Designing an antibody against a Brevibacterium PqqD family protein

A lone tyrosine, flanked by acidic residues in a loop between helices, marks the site on this PqqD family protein from an unclassified Brevibacterium. All structures and effects here come from computer prediction, and real binding may differ.

Target: MPRKKDSSPKVHVVDTEYGQVLLNEADGAYLHLNATAALIKSRLDAGDDTDAIVRALVDEYDVDADTARRDVEAFCRALDEKGLR

Starting antibody Fv: VH: EVQLQESGPSLVKPSQTLSLTCSVTGDSNGGQRHSWIRKFPGNKLEYMGYINNDGYKTYHPSLKSRISITRDTSKNQYYLQLNSVTTEDTATYYCARRGLRYWGQGTSVTVSS VL: DIVLTQSPATLSVTPGDSVSLSCRASQSLGDFLHWYQQKSHESPRLLIKYANERMSGIPSRFSGSGSGTDFTLSINSVETEDFGMYFCQQRVTEPLTFGGGTKLEIK

Structure prediction before any mutation:
């Protein structure tokens, strides 16, 4: 069951002409989002689970499911490591 | 309305390079994987490879030594180059995009002396 | 590579018959199996995605079922416009592969 405690970090989303940047307010950690990562982030924010996000990637980007799953998992790991969620 | 159209020679001699162009209208370049597929005599389909919007490419392992997929984003055109062709490369060549929901009409290529 | 075996290779039927086309995978696909139709002198058309999700505009007489390694495309009451080639495709891992096809032809 995916629940977050109230101690979640405060994260800013900054739109730039080259894409989105996620910024952790507390320590300045950041992550620059390409188009694929932005789609994953949008779906995570909407509450989609990994399987739903994988299907969305396969639909939109012609990617195979194994690659899509690796990308979703790597992105989620990067968010955790940088305190961006 | 998304439209894809393949163009190029219909006859190529063995050992030459096959070069095809896919022209896309009605769809943007952003966030899209552009794929090449071919259908052999006998109705077998082969997914040849793709290029995505950021230039990342993947090729079928059996072709990777002689295939090149490239693009010109200013023209919304995608290119297939297949080197050192043999008669076994005779096929109808298709380009496709958006999860293979949109296909070009196909172009028939014969490799013969 | 994941091998997809389609059977039968050819299926001869009269319009009005109901038919089933088989696709068997060499390893589990979950439900990442798509079905395509290709009529004579046309490009392939995506019919069913994810084993059972019919694409918009595809008649309800087409349906897909199965998961894992065994998949079926069913056509209830074949119409004359349905004759042509049918291919399955796996979308689990690269290289993406197609089955060898089933030809649906008039008896």
């Amino acid at each position: 069951m995916p629940r977050k405690k109230d101690s979640s970090p405060k994260v800013h989303v900054v739109d730039t002409e080259y894409g989105q940047v996620l910024l952790n307010e507390a320590d300045g950690a950041y992550l620059h989002l390409n188009a694929t990562a932005a789609l994953i982030k949008s779906r995570l924010d909407a509450g989609d689970d990994t399987d739903a996000i994988v299907r969305a990637l396969v639909d939109e980007y012609d990617v195979d499911a194994d690659t899509a799953r690796r990308d979703v998992e790597a992105f989620c790991r990067a968010l955790d490591e940088k305190g961006l969620r | 309305e998304v439209q894809l159209q393949e163009s190029g020679p219909s006859l190529v001699k063995p050992s030459q390079t096959l070069s095809l162009t896919c022209s896309v209208t009605g769809d943007s370049n952003g966030g899209q994987r552009h794929s090449w597929i071919r259908k052999f005599p006998g109705n077998k389909l082969e997914y040849m490879g793709y290029i995505n919007n950021d230039g990342y490419k993947t090729y079928h392992p059996s072709l990777k030594s002689r295939i090149s997929i490239t693009r010109d984003t200013s023209k919304n055109q995608y290119y297939l180059q297949l080197n050192s062709v043999t008669t076994e490369d005779t096929a109808t060549y298709y380009c496709a995009r958006r999860g293979l929901r949109y296909w070009g009409q196909g172009t028939s290529v014969t490799v013969s002396s | 590579d994941i091998v997809l075996t389609q059977s039968p290779a050819t299926l001869s039927v009269t319009p009005g018959d109901s038919v089933s086309l088989s696709c068997r995978a060499s390893q589990s696909l979950g439900d990442f199996l798509h079905w395509y139709q290709q009529k004579s002198h046309e490009s392939p058309r995506l019919l069913i995605k994810y084993a059972n999700e019919r694409m918009s505009g595809i008649p309800s007489r087409f349906s897909g079922s199965g998961s894992g390694t065994d998949f079926t495309l069913s056509i209830n009451s074949v119409e004359t416009e349905d004759f042509g080639m049918y291919f399955c495709q796996q979308r689990v891992t690269e290289p993406l592969t197609f089955g060898g096809g089933t030809k649906l032809e008039i008896k």

Numbering is sequential along each chain. Every candidate is compared with the baseline, the best design so far.

Problem: Light-chain D31, in CDR-L1, forms a salt bridge with target R55. What is D to P at position 31 likely to do to binding?

Solution: Likely diminish it. No reliable binding arrangement emerges. Proline cannot pair with arginine and may also distort the loop.

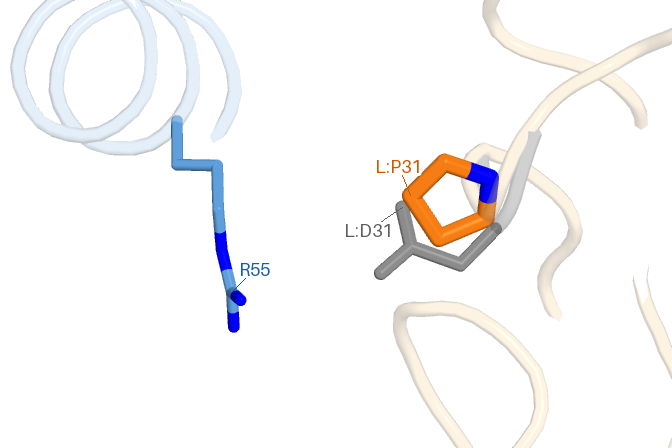
Light-chain D to P at position 31 beside target R55, with the old side chain gray, the new one orange and target residues blue. Here and below, any dashes link polar atoms that lie close in one sampled model; some don't hold up in repeat predictions, and the text doesn't count them.

Problem: Heavy-chain G99, in CDR-H3, grazes target V58, D59 and D62. For the variant with G to R there and D to T at light-chain position 31, the partner of R55, indicate the direction of any change in binding.

Solution: Downward: predicted binding deteriorates. The placement is uncertain. Crowding by arginine or loss of the salt bridge could be responsible.

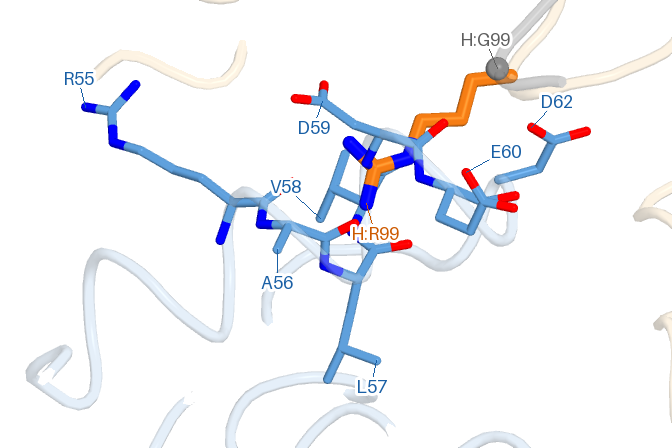
Heavy-chain G to R at position 99, overlaid on the baseline pose near target V58, D59 and D62.

Problem: Heavy-chain R97 has no steady target contact, while light-chain L96 rests against target D64. Is R to E at position 97, with L to V at position 96, harmful or helpful?

Solution: Harmful, the prediction suggests. No dependable complex forms. Glutamate adds negative charge near an acidic site and valine shortens a contacting side chain; either might matter.

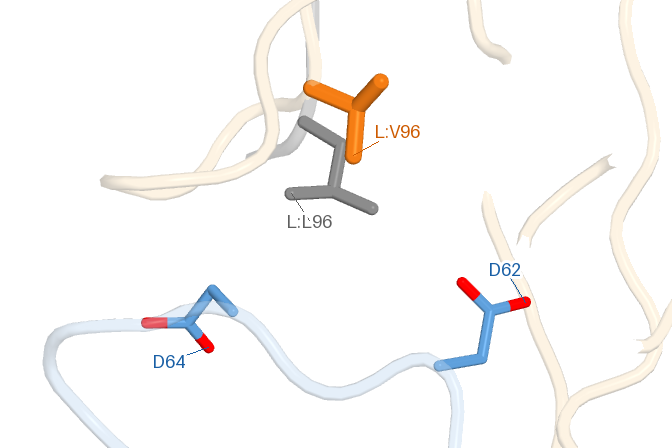
Light-chain L to V at position 96 near target D62 and D64.

Problem: Light-chain Y50 lies against target R55, V58 and D59, hydrogen bonding to D59 and the R55 backbone. Light-chain R91 packs against V58 and bonds to the V58 and A65 backbones. With Y to W at position 50 and R to N at position 91, is binding tightened or loosened?

Solution: Loosened, by the look of the model. The docking is unreliable. Tryptophan lacks the hydroxyl and asparagine lacks arginine's reach, but their effects cannot be separated.

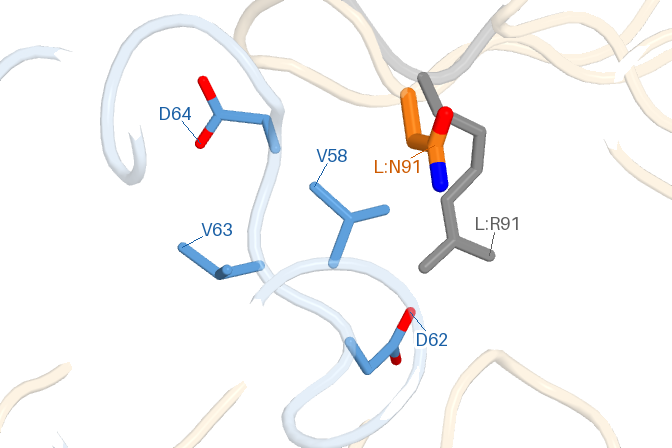
Light-chain R to N at position 91 near target V58, D62, V63 and D64.

Problem: Heavy-chain R33, in CDR-H1, lies along target Y61, D62 and V63 and bonds to the D62 backbone. What is R to E there and at light-chain position 91, beside V58, likely to do to binding?

Solution: Likely diminish it. No convincing pose appears, plausibly because the acidic loop repels the new glutamates.

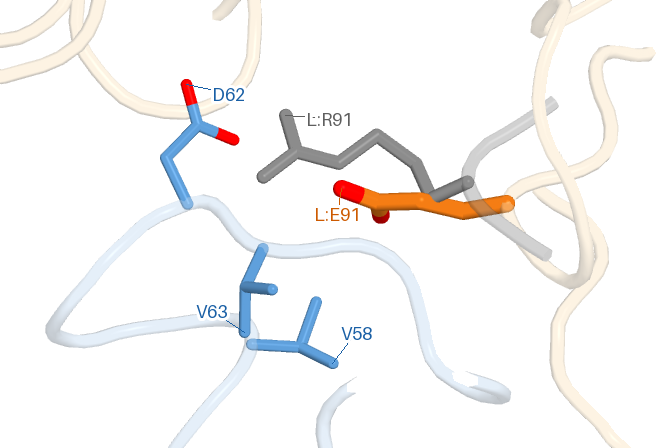
Light-chain R to E at position 91 near target V58, D62 and V63.

Problem: Heavy-chain G31 skims target Y61, and light-chain V92 makes backbone hydrogen bonds with A65 and D66. For the variant with G to L at position 31 and V to L at position 92, indicate the direction of any change in binding.

Solution: Upward: predicted binding improves, and this becomes the baseline. L31 reaches target A35, while L92 keeps the backbone bonds and adds packing against D66. The heavy-chain L100 backbone also engages D62. Extra contact surface may explain the gain, though neither mutation can claim it alone.

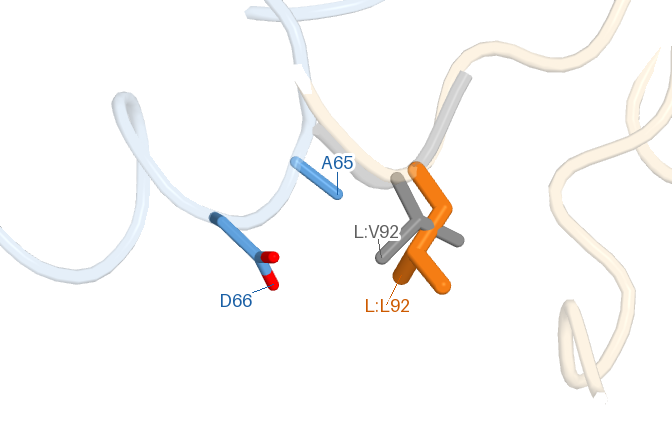
Light-chain V to L at position 92 beside target A65 and D66.

Problem: Heavy-chain R98 forms a salt bridge with target E60. Is R to S at position 98 harmful or helpful?

Solution: Neither, according to the model, so the baseline stays. Serine only brushes D59, E60 and D62, suggesting that this bridge contributes little.

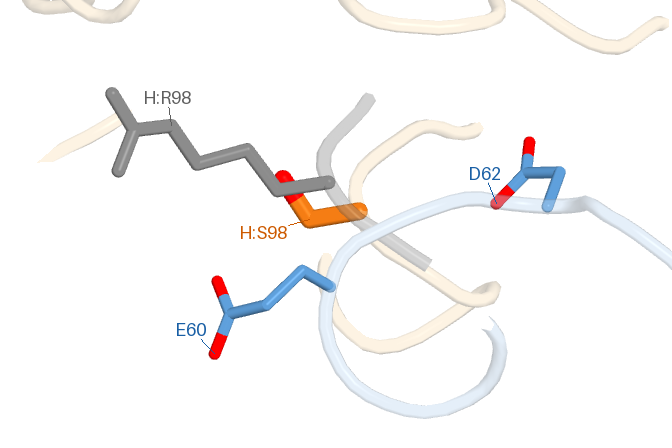
Heavy-chain R to S at position 98 near target E60 and D62.

Problem: The backbone of heavy-chain G99 now hydrogen bonds to target D62. With G to D at position 99, is binding tightened or loosened?

Solution: Greatly loosened, in the prediction. No trustworthy pose remains. Aspartate probably brings unwelcome bulk and charge among D59, E60 and D62.

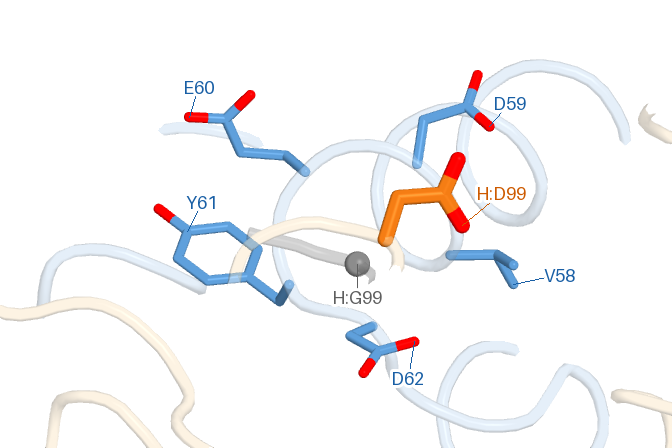
Heavy-chain G to D at position 99 beside target V58 through D62.

Problem: Heavy-chain R33 now rests on target D62 and V63. What is R to N at position 33 likely to do to binding?

Solution: Likely enhance it, and this becomes the baseline. Asparagine packs against Y61 and hydrogen bonds to D62. Heavy-chain S35 and Y47 gain contacts with D62, and heavy-chain Y50 with V63. In this setting, the smaller residue may let the loop settle closer.

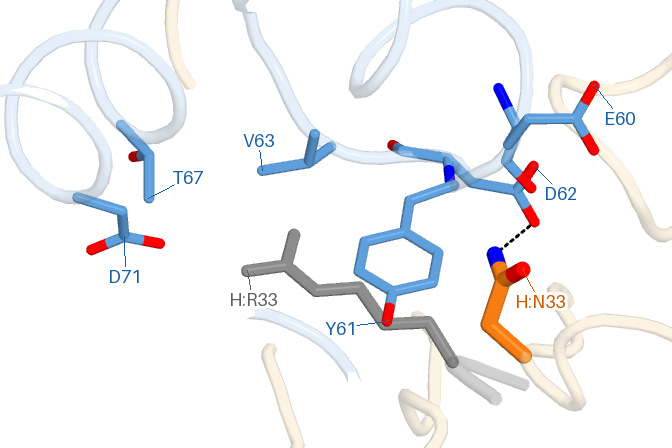
Heavy-chain R to N at position 33 near target Y61, D62 and V63.

Problem: Heavy-chain N53, in CDR-H2, touches target A35 and Y61. Heavy-chain L100 packs against D62 and bonds to it through its backbone. For the variant with N to E at position 53 and L to F at position 100, indicate the direction of any change in binding.

Solution: Upward: predicted binding improves, and both mutations join the baseline. E53 hydrogen bonds to N34, T36 and the backbone of A35 and T36, while F100 preserves the D62 contacts. Glutamate may suit the exposed NH groups at the start of this helix, although its contribution is not isolated.

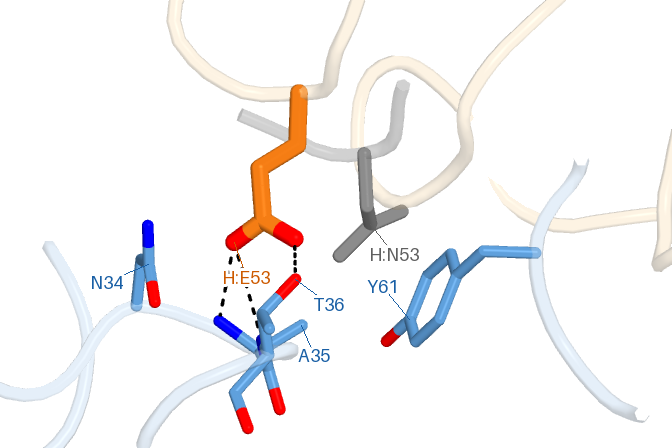
Heavy-chain N to E at position 53 near target N34, A35, T36 and Y61.

Problem: Heavy-chain Y50 now hardly meets target D62 and V63, while light-chain L92 packs against D66. Is Y to R at position 50, with L to V at position 92, harmful or helpful?

Solution: Neither, the model suggests, and the baseline stays. R50 gains a salt bridge with D64 and a bond to the D62 backbone. V92 keeps its backbone bonds but loses the packing. These changes may cancel, or each may matter little.

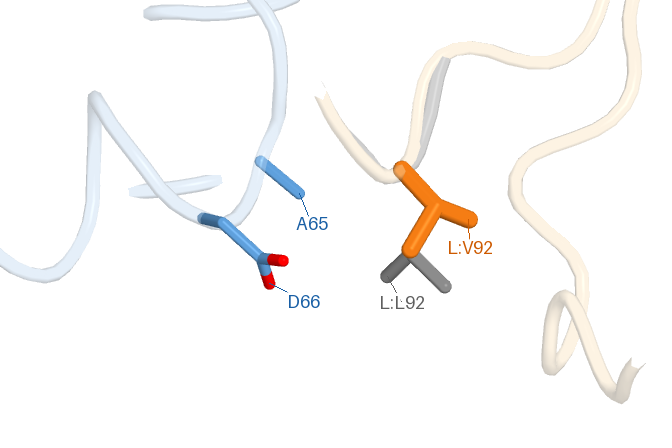
Light-chain L to V at position 92 beside target A65 and D66.

Problem: Heavy-chain F100 lies against target D62 and bonds to it through its backbone. With F to R at position 100, is binding tightened or loosened?

Solution: Sharply loosened, going by the prediction. Arginine forms a salt bridge with D62, but the packing disappears, as do backbone bonds to D62 from heavy-chain positions 35, 98 and 100. Charge pairing apparently cannot replace that network.

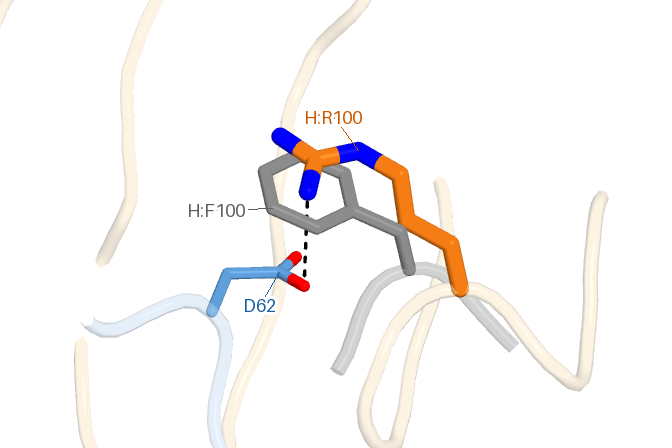
Heavy-chain F to R at position 100 beside target D62.

Problem: Heavy-chain G99 offers target D62 a backbone hydrogen bond. What is G to N at position 99 likely to do to binding?

Solution: Likely diminish it greatly. Asparagine keeps that bond and adds contacts with D59 and Y61, but heavy-chain R101 and light-chain R91 lose their bonds to the D59 and V58 backbones, respectively. Since neutral asparagine fares badly, as aspartate does, space or backbone shape probably favors glycine.

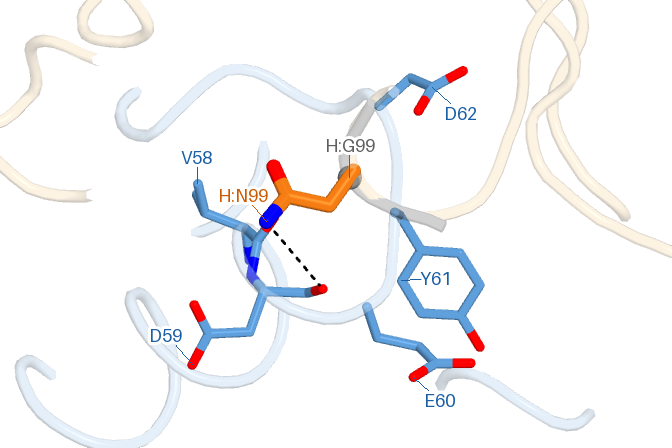
Heavy-chain G to N at position 99 beside target V58 through D62.

Problem: Heavy-chain G99 and F100 both hold target D62 through their backbones. For the variant with G to N at position 99 and F to E at position 100, indicate the direction of any change in binding.

Solution: Steeply downward: predicted binding deteriorates. N99 presses against D59, E100 puts negative charge beside D62, and heavy-chain S35 loses its backbone bond and packing there. Repulsion is plausible, but N99 alone already causes a large drop.

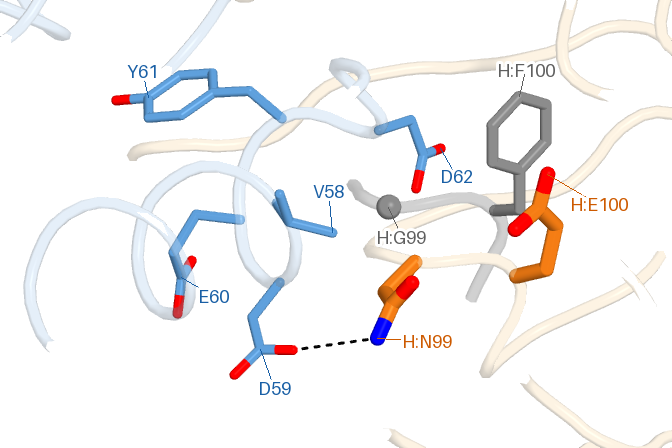
Heavy-chain G to N at position 99 and F to E at position 100 beside target V58 through D62.

Problem: Heavy-chain F100 contacts target D62, and light-chain L96 contacts D64. Is F to L at position 100, with L to Y at position 96, harmful or helpful?

Solution: Very harmful, the model indicates. No credible placement is found. Earlier baselines accommodate L100, so suspicion falls on the bulky tyrosine, which is not tested alone.

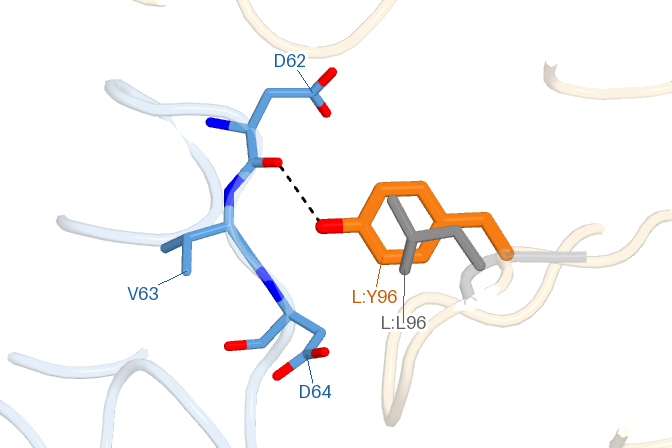
Light-chain L to Y at position 96 near target D62, V63 and D64.

Problem: Heavy-chain N33 now packs against target Y61. With N to R at position 33, is binding tightened or loosened?

Solution: Seemingly neither, in the model, so N33 stays. Arginine keeps the Y61 contact and hydrogen bonds to T36. Asparagine's earlier advantage appears to depend on its surroundings, which have since changed at heavy-chain positions 53 and 100.

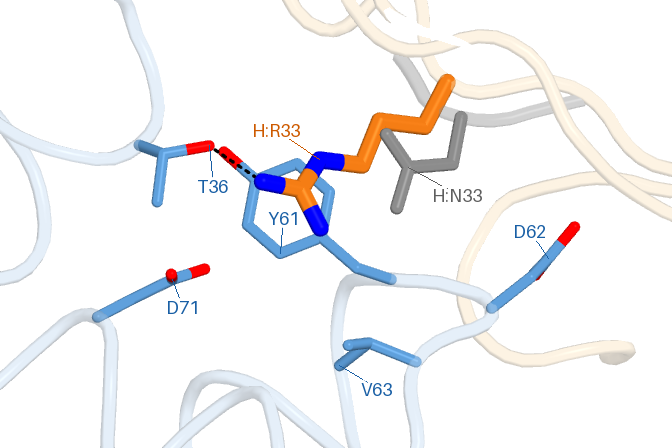
Heavy-chain N to R at position 33 near target T36, Y61 and D62.

Problem: Light-chain Y50 packs along target R55, V58 and D59 and bonds to R55 and D59, while light-chain L92 leans on D66. What is Y to F at position 50, with L to A at position 92, likely to do to binding?

Solution: Likely nothing, and the baseline stays. F50 keeps the packing without the hydrogen bonds, and A92 keeps only its backbone bonds. Heavy-chain R101 shifts its salt bridge from E60 to D59. The hydroxyl and the leucine side chain both look dispensable here.

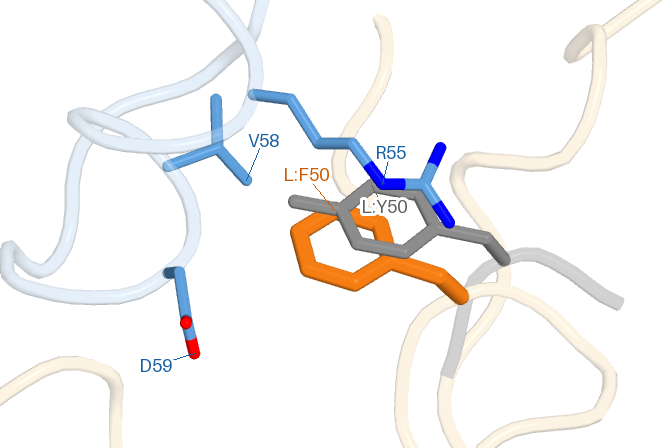
Light-chain Y to F at position 50 beside target R55, V58 and D59.

Problem: Heavy-chain E53 bonds to target N34, A35 and T36. The light-chain R91 side chain now bonds to the backbone of V58, Y61 and V63. For the variant with E to N at position 53 and R to D at position 91, indicate the direction of any change in binding.

Solution: Far downward: predicted binding deteriorates. The complex has no reliable arrangement. Earlier baselines tolerate N53, making D91 the likelier cause, since aspartate cannot donate hydrogen bonds to backbone carbonyls as arginine does.

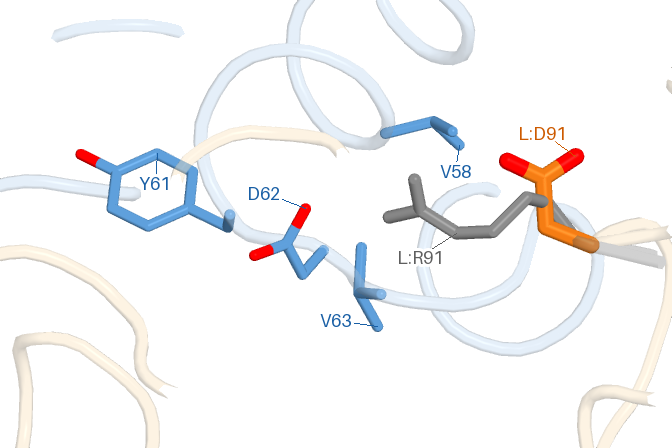
Light-chain R to D at position 91 near target V58, Y61, D62 and V63.

The best design carries heavy-chain G to L at position 31, R to N at position 33, N to E at position 53 and L to F at position 100, plus light-chain V to L at position 92. Its interface is confidently modelled, and its predicted binding is far better than the starting antibody's.

Final design: VH: EVQLQESGPSLVKPSQTLSLTCSVTGDSNGLQNHSWIRKFPGNKLEYMGYINEDGYKTYHPSLKSRISITRDTSKNQYYLQLNSVTTEDTATYYCARRGFRYWGQGTSVTVSS VL: DIVLTQSPATLSVTPGDSVSLSCRASQSLGDFLHWYQQKSHESPRLLIKYANERMSGIPSRFSGSGSGTDFTLSINSVETEDFGMYFCQQRLTEPLTFGGGTKLEIK

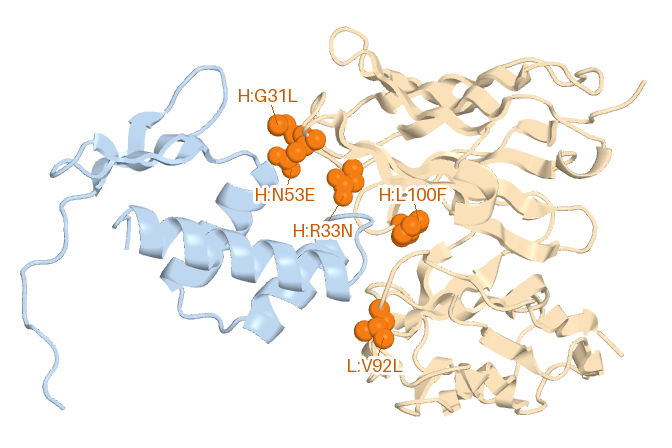
The final complex, with the target pale blue, the antibody pale orange and side chains that differ from the start as orange spheres.

The predictions favor surrounding target D62 with backbone hydrogen bonds, supported by glycine at heavy-chain position 99 and a hydrophobic residue at position 100, preferably the phenylalanine that accompanies E53. That glutamate suits target N34 through T36, while heavy-chain position 33 accepts asparagine or arginine against Y61.

On the light chain, they favor arginine at position 91 for the target's backbone, aspartate at 31 for R55, tyrosine or phenylalanine at 50 along the helix, and leucine at 96 beside D64, though most of this evidence comes from paired mutations. Position 92 tolerates several nonpolar side chains, seemingly because its backbone holds A65 and D66.

The predictions disfavor side chains at heavy-chain position 99, either charge at position 100, and acids at light-chain position 91. Even on this acidic surface, a new salt bridge appears to be a poor trade for close packing and backbone hydrogen bonds.